The binder covers a patch of the target where a helix carrying leucines and a tyrosine lies near a strand rich in charged side chains, with polar loops at the edges. The target is a DUF4361 domain-containing protein from Odoribacter splanchnicus, possibly just one domain of it. All structures and binding effects here are computed, not measured.

Target sequence: MDNTGGLVKIYVCPVSNISDSGQIIDQERLIQVNFILDSAKRKCTRKDDKNGEYYDLKIECTVARSDKDNFYTELLLNNFVVITSDSNNITRIDGTRNEPLRYEIESDTGEEFEDLNCVKLKFSRKLRFPSPLISL

Starting sequence of the 73-residue minibinder: SSEIEELIAELFPFMNEEQKEKFLEGFERAEQEKTMEGFNDASQEIAQEINSEEAAHIMLSILEAMQRRLKNQ

Backbone model:
């Protein structure tokens, strides 16, 4: 089974759309990431350091570049969390109001051939707790 | 001047002096350390303080251009 780390859905949710109890306030405000088929992966690794246990969360996907898409500026301007679903329909909310995710846009790499009209998105954070399961 | 310098000139009118100093420090450190990590963080903080879609668009262009520069060195 190849669904370990593989994702079928990614949504971005600004922290203003997360209630104090950690629930999504308005599902219509979720922003779907339209990634290229089979390019989306999630990895969350439990680690220890001098401050105790943490969860090293990394999410990546490849998207088509769009000059008219305000999506990238919204990611820069806002604190957000990411909702991920895998091929087994396990849905998690990655990040919290106090631990929002960071993102990075990557252009072509020297190691792999990539389509010039695509970019890689990376979301990451060291989290204190594992990401809870949710239903949409 | 370079593509990045032209973009910075377009961005600076949106910034106060403290933001300019923080941004340039992040840019210089990224060149010296060959990593975007601190520069991405500083840039996001500044962009949120400015809270302008136009400035955010320019900033993204700078971050992408800088990432390309670091990969080519």
């Amino acid at each position: 089974m190849d669904n370990t780390g593989g994702l079928v859905k990614i949504y971005v949710c600004p922290v203003s759309n997360i209630s104090d109890s950690g629930q999504i306030i308005d599902q219509e405000r979720l922003i779907q990431v339209n990634f290229i088929l089979d390019s989306a992966k999630r990895k969350c690794t439990r680690k220890d350091d001098k401050n105790g246990e943490y969860y090293d969360l990394k999410i990546e996907c490849t998207v088509a570049r769009s000059d008219k898409d305000n999506f990238y500026t919204e990611l820069l301007l806002n604190n957000f969390v990411v909702i991920t679903s895998d091929s087994n329909n396990i849905t998690r909310i990655d990040g919290t109001r106090n631990e929002p995710l960071r993102y990075e846009i990557e252009s072509d790499t020297g190691e792999e051939f990539e389509d010039l009209n695509c970019v890689k998105l990376k979301f990451s954070r060291k989290l204190r707790f594992p990401s809870p399961l949710i239903s949409l | 001047s370079s593509e990045i310098e032209e973009l910075i000139a377009e961005l600076f009118p949106f910034m106060n002096e403290e933001q300019k100093e923080k941004f340039l420090e992040g840019f210089e450190r990224a060149e010296q350390e060959k990593t975007m990590e601190g520069f991405n963080d500083a840039s996001q903080e500044i962009a949120q303080e400015i809270n302008s879609e136009e400035a955010a668009h320019i900033m993204l262009s700078i971050l992408e251009a800088m990432q390309r520069r670091l990969k080519n060195q």

The binder meets the target through its third and fourth helices. Each design adds mutations to the template, meaning the best binder so far, and is compared with it.

Design 1. Would dropping the pair p.Gln48Ile and p.Lys71Tyr from the panel mean missing a better binder?

Result: No, predicted binding declines sharply. In the template, Gln48 of helix 3 rests on target Leu77 and hydrogen-bonds to Asn79, while Lys71 of helix 4 bonds to the backbone of target Asp108. Isoleucine cannot make side-chain hydrogen bonds, and tyrosine lacks lysine's charge and flexibility. The variant has no reliable bound arrangement, and either mutation could be responsible.

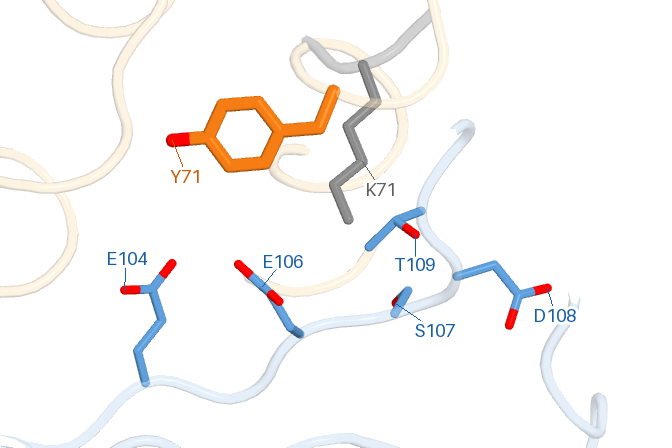
Binder p.Lys71Tyr, laid onto the template's pose near target Glu106, Ser107 and Asp108, with the old side chain gray, the new one orange and target residues blue. Here and below, any dashes link polar atoms that lie close in one sampled model; the discussion ignores those that don't recur across predictions.

Design 2. Is the p.Asn40Val variant a stronger or weaker binder than the template?

Result: Neither, it is predicted to be about on par. Binder Asn40, in helix 3, only grazes target Glu104, and valine only grazes Tyr103 and Glu104. Binder His57 settles against target Thr73, but valine itself seems too short to add useful packing. The template stays.

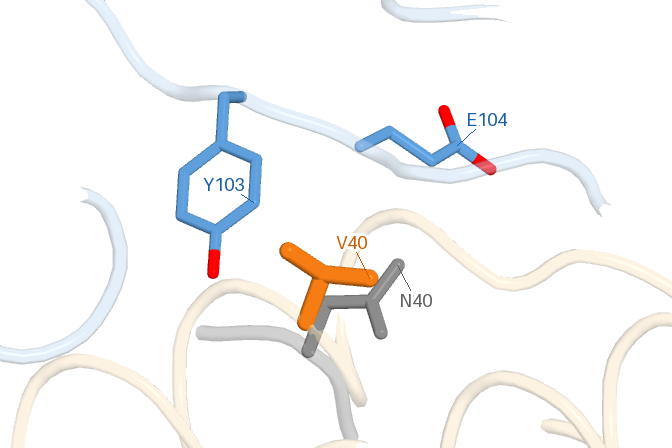
Binder p.Asn40Val beside target Tyr103 and Glu104.

Design 3. Would the p.Gln67Ser variant bind more weakly than the template, or more strongly?

Result: Probably neither, as the two are modelled as roughly equal. Binder Gln67, in helix 4, hydrogen-bonds to target Glu104 and the Ser107 backbone and lies against Glu106. Serine keeps only the Glu106 contact, while binder Asn40 moves onto Glu104. Glutamine's bonds appear dispensable here, and the template is unchanged.

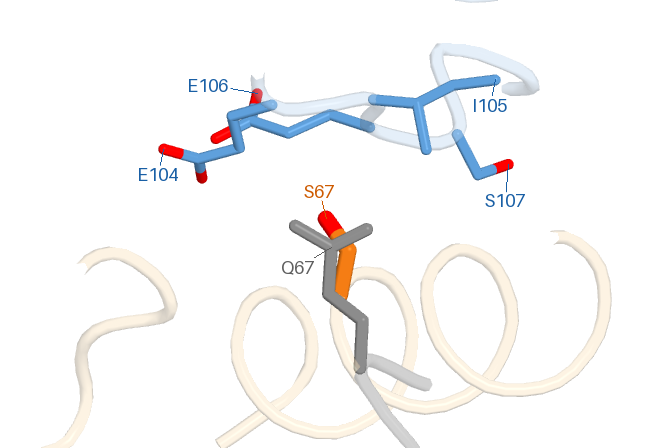
Binder p.Gln67Ser with target residues Glu104 to Ser107.

Design 4. How would binding shift if the binder took on p.His57Thr and p.Gln67Arg?

Result: It is predicted to weaken. Binder His57, in helix 4, only brushes target Thr73, while Gln67 holds the hydrogen bonds just described. Arginine might seem suited to the target's nearby glutamates, yet the variant cannot be placed reliably on the target. With no new contacts to read, the loss cannot be assigned to either mutation.

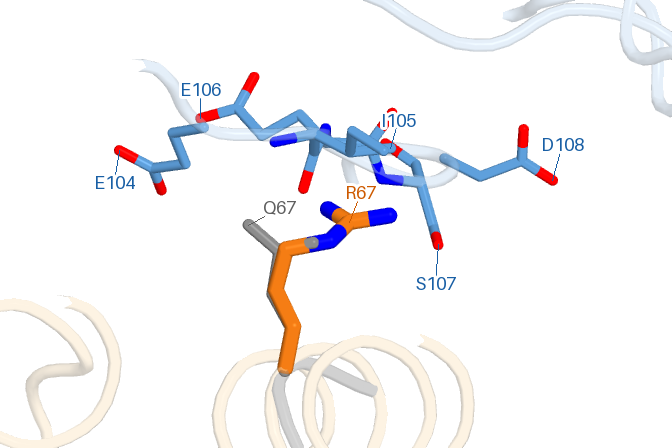
Binder p.Gln67Arg, laid onto the template's pose beside target residues Glu104 to Asp108.

Design 5. True or false: p.Asp41Phe with p.Gln48Glu would cost the binder some of its binding.

Result: True, much of the predicted binding is lost. Phenylalanine removes the charge that lets Asp41, in helix 3, form a salt bridge with target Arg102. Glutamate keeps the shape of Gln48 but replaces its hydrogen-bond donor with a negative charge beside target Leu77 and Asn79. No dependable complex emerges, and either change may be the cause.

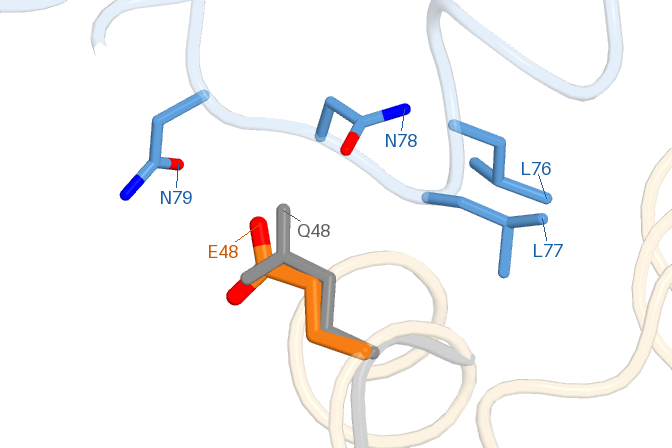
Binder p.Gln48Glu, laid onto the template's pose beside target residues Leu76 to Asn79.

Design 6. If p.Ala56His were left off the panel, would a better binder be missed?

Result: No, computed binding falls steeply. Binder Ala56, in helix 4, fits against Thr73 and Leu77 of the target helix. With histidine, the binder finds no convincing position. The likely reason is that a polar ring cannot fit where a methyl group lets the helices approach closely.

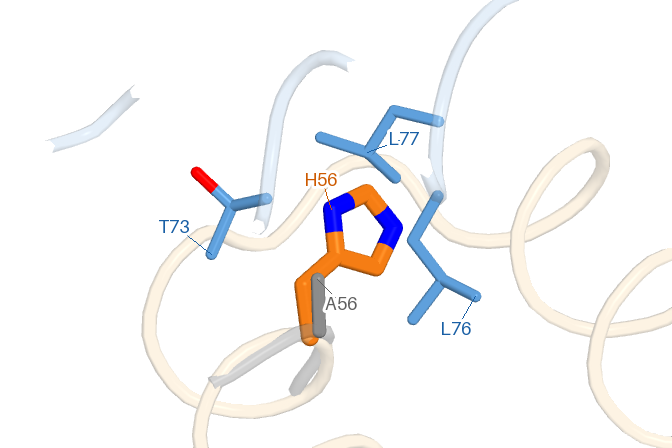
Binder p.Ala56His, laid onto the template's pose against target Thr73, Leu76 and Leu77.

Design 7. Is the p.Leu60Gly variant a stronger or weaker binder than the template?

Result: Much weaker, by prediction. Binder Leu60, in helix 4, nestles among target Tyr72, Thr73 and Leu76, and without it the bound arrangement becomes uncertain. Glycine presumably leaves this hydrophobic spot empty, and its flexibility may also loosen the helix.

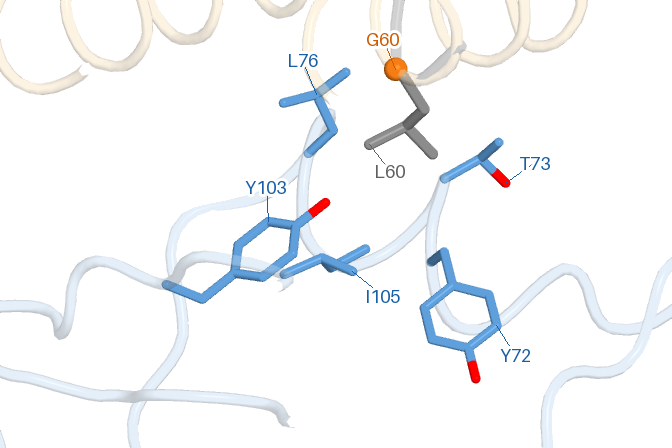
Binder p.Leu60Gly, laid onto the template's pose near target Tyr72, Thr73 and Leu76.

Design 8. Would the p.Asn40Phe variant bind more weakly than the template, or more strongly?

Result: More strongly, the prediction suggests. Where binder Asn40 hardly reaches target Glu104, phenylalanine lies against both Glu104 and Ile105. Its ring apparently spans a gap to the target strand that valine could not fill. This design becomes the template.

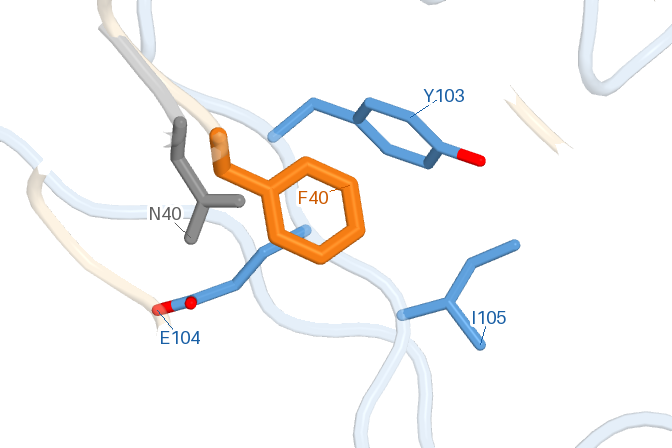
Binder p.Asn40Phe against target Tyr103, Glu104 and Ile105.

Design 9. How would binding shift if the binder took on p.Leu60Val and p.Gln67Ser?

Result: It is predicted to strengthen greatly. Binder Val60 keeps leucine's contacts with target Tyr72, Thr73 and Leu76. Ser67 hydrogen-bonds to target Glu104, whereas Gln67 in this template only rests on Glu106. Meanwhile binder Phe40 leaves Glu104 and gains target Leu76, Arg102 and Tyr103, so the smaller side chains may let the binder seat differently. Serine alone was neutral, but that was before Phe40 arrived, so valine cannot take sole credit. Both mutations join the template.

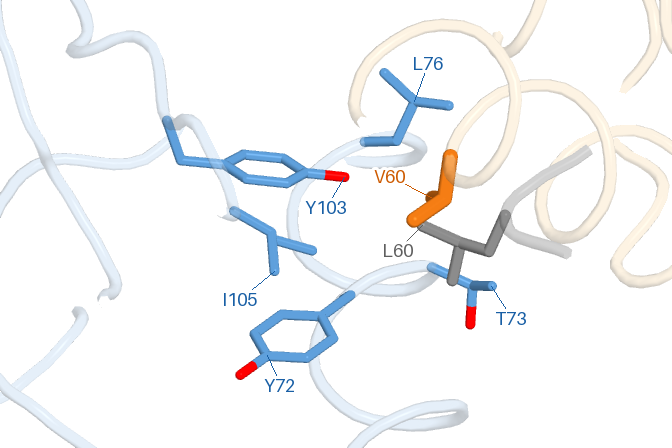
Binder p.Leu60Val among target Tyr72, Thr73, Leu76, Tyr103 and Ile105.

Design 10. True or false: p.Glu53Arg would cost the binder some of its binding.

Result: False, it gains predicted binding. Binder Glu53, in helix 4, skims target Asn70, Thr73 and Leu77, and in the starting design it sat near the like-charged target Glu74. Arginine forms a salt bridge with Glu74. That attraction seems to outweigh the loss of a backbone hydrogen bond from binder Glu37 to target Arg102, and of packing by binder Ala56 and Val60 on Thr73. Arg53 is carried forward.

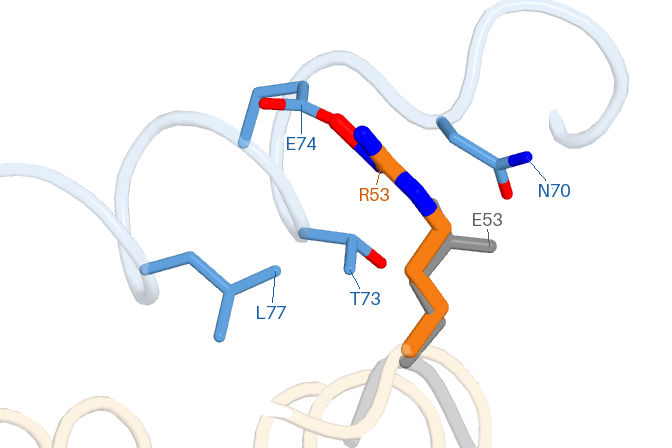
Binder p.Glu53Arg near target Asn70, Thr73, Glu74 and Leu77.

Design 11. Would dropping p.Ser2Asp from the panel mean missing a better binder?

Result: No, predicted binding declines. Position 2 lies in a loop at the binder's N-terminus, and neither serine nor aspartate touches the target steadily. The contacts do not explain this loss.

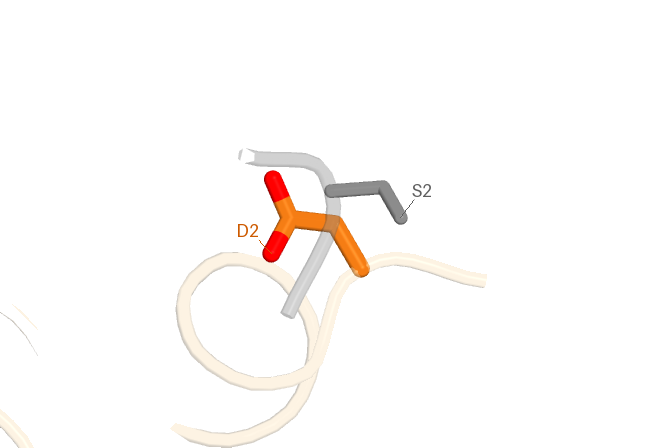
Binder p.Ser2Asp, with no target residue close enough to be drawn.

Design 12. Is the p.Pro13Leu variant a stronger or weaker binder than the template?

Result: Far weaker, as computed. Neither residue at this position in binder helix 1 keeps contact with the target. Even so, binder Phe40 slips from target Leu76 and Arg102 toward Glu104 and Ile105, and binder Gln48 loses a hydrogen bond to the target's Leu77 backbone. Proline constrains the chain, so it may help shape the fold that presents the binding helices.

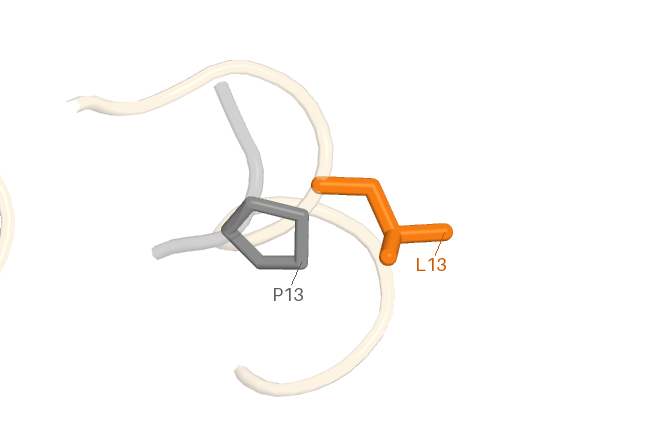
Binder p.Pro13Leu, with no target residue near enough to show.

Design 13. Would the p.Arg53Phe variant bind more weakly than the template, or more strongly?

Result: More weakly, according to the prediction. Phenylalanine lies against target Asn70, Thr73 and Glu74 but gives up arginine's salt bridge. Binder Phe40 also trades target Leu76 and Arg102 for Glu104. Taken with the earlier glutamate, this suggests that this polar edge rewards positive charge more than bulk.

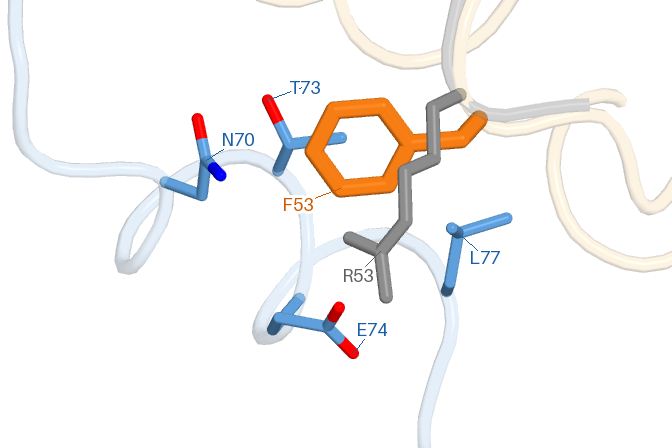
Binder p.Arg53Phe near target Asn70, Thr73, Glu74 and Leu77.

Design 14. How would binding shift if the binder took on p.Phe40Trp?

Result: It is expected to weaken greatly. Binder Phe40 touches target Leu76, Arg102 and Tyr103, linking helix and strand. Tryptophan touches only the strand, at Tyr103, Glu104 and Ile105, and binder Leu63 loses target Leu76 as well. The double ring is probably too large for the place phenylalanine occupies.

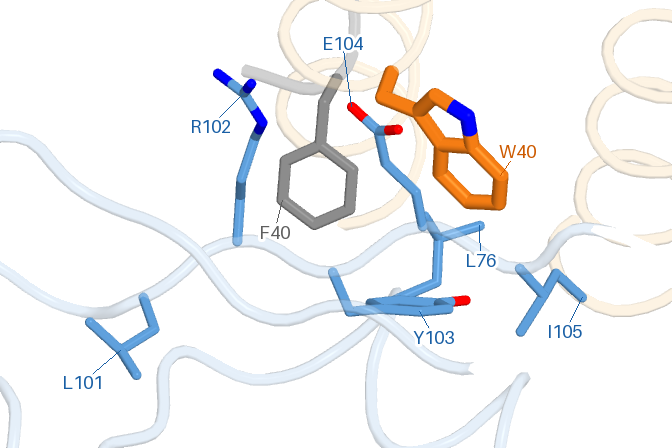
Binder p.Phe40Trp with target Leu76 and residues Leu101 to Ile105.

Design 15. True or false: p.Val60Ile, p.Leu63His and p.Glu64Met together would cost the binder some of its binding.

Result: True, and the predicted loss is large. All three sit in helix 4. Ile60 keeps valine's contacts with target Tyr72 and Leu76 and adds Ile105, but His63 only brushes the Leu76 that leucine lay against. Met64 meets target Tyr72, Ile105 and Val119 while forfeiting glutamate's salt bridge to Arg65 and hydrogen bond to Ser107. Binder Phe40 again leaves Leu76 and Arg102. The new hydrophobic contacts apparently cannot repay these losses, though no single mutation can be blamed.

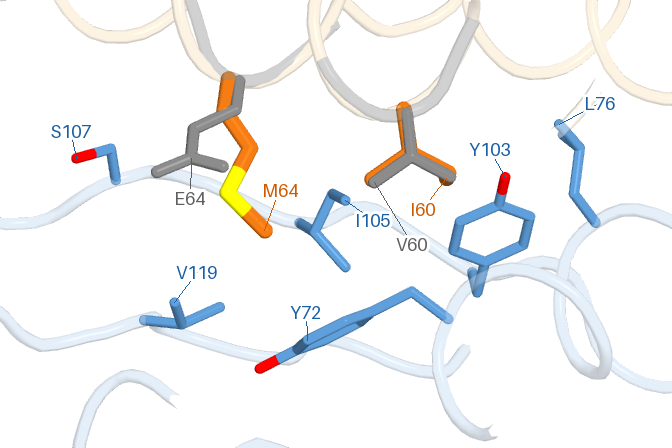
Binder p.Glu64Met and p.Val60Ile near target Tyr72, Leu76, Ile105, Ser107 and Val119, with the template laid onto the variant's pose.

Design 16. Would leaving the trio p.Thr35Asp, p.Ser43Leu and p.His57Glu off the panel mean missing a better binder?

Result: Yes, keep it, because it is predicted to bind better. Binder position 35, in a loop, stays clear of the target, and position 43, in helix 3, only grazes target Leu76 before and after. Glu57 rests on target Thr73, which histidine hardly reached, but binder Val60 and Leu63 lose their packing on Leu76. These contacts do not clearly explain the gain or show which mutation supplies it. All three enter the template.

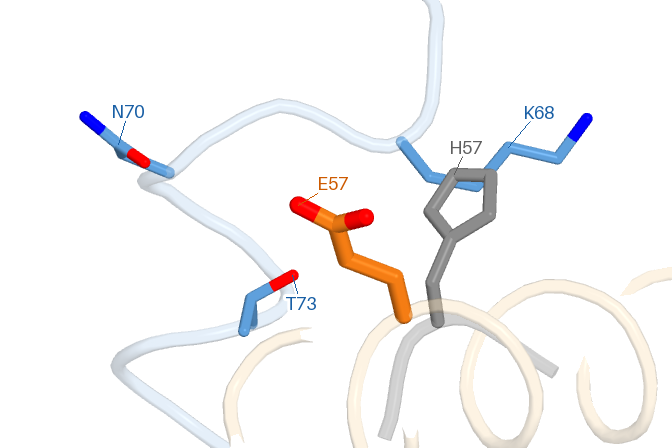
Binder p.His57Glu near target Lys68, Asn70 and Thr73.

Design 17. Is the p.Ser67Asp variant a stronger or weaker binder than the template?

Result: Much weaker, by prediction. Binder Ser67 lies against target Glu104 and hydrogen-bonds to it, whereas aspartate only skims Ile105 and Glu106. Binder Glu64 loses its salt bridge to target Arg65 and Gln48 its bond to the Leu77 backbone, although binder Gln44 and Leu63 gain contacts. Neutral glutamine and serine both fit here, so repulsion from the target's glutamates is a plausible cause.

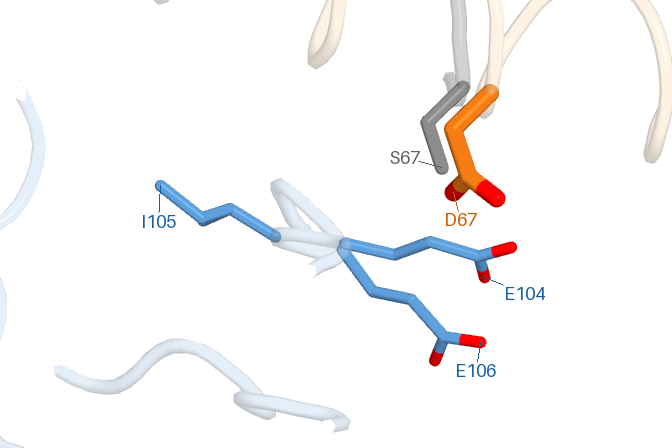
Binder p.Ser67Asp beside target Glu104, Ile105 and Glu106.

The best overall is design 16, which carries p.Thr35Asp, p.Asn40Phe, p.Ser43Leu, p.Glu53Arg, p.His57Glu, p.Leu60Val and p.Gln67Ser. It is predicted to bind far better than the starting design, with a confidently modelled interface.

Final sequence: SSEIEELIAELFPFMNEEQKEKFLEGFERAEQEKDMEGFFDALQEIAQEINSREAAEIMVSILEAMSRRLKNQ

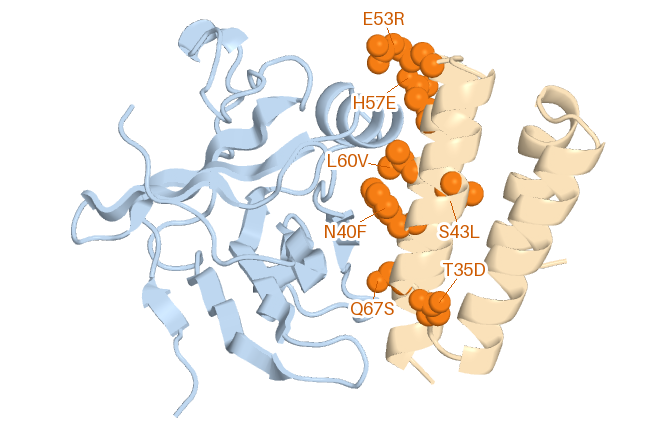
The whole final complex, with the target pale blue, the binder pale orange and side chains that differ from the start as orange spheres.

Against this target, the predictions favor a closely fitted hydrophobic center. Binder position 40 does best with phenylalanine, which reaches target Leu76, Arg102 and Tyr103, while valine adds little and tryptophan seems too big. Binder Ala47 and Met59 also cover Leu76. Position 56 suits a small side chain against target Leu77, and position 60 a modest hydrophobic one, such as valine, against Tyr72.

Around that center, the predictions favor matched polar partners: arginine at binder position 53 for target Glu74, and a neutral hydrogen-bond donor such as serine at 67 for Glu104. The final model also pairs binder Glu37 and Asp41 with target Arg102, Glu64 with Arg65, and Lys71 with Glu106, while binder Gln44 and Gln48 bond to Asn79 and the nearby backbone. These are worth keeping, though none was changed on its own.

The predictions argue against bulk at binder position 56, glycine at 60, negative charge at 53 or 67, and trading the salt bridge at 53 for an aromatic ring. They also caution against treating distant positions as free to change, since replacing binder Ser2 or Pro13 lowers computed binding even though neither steadily touches the target.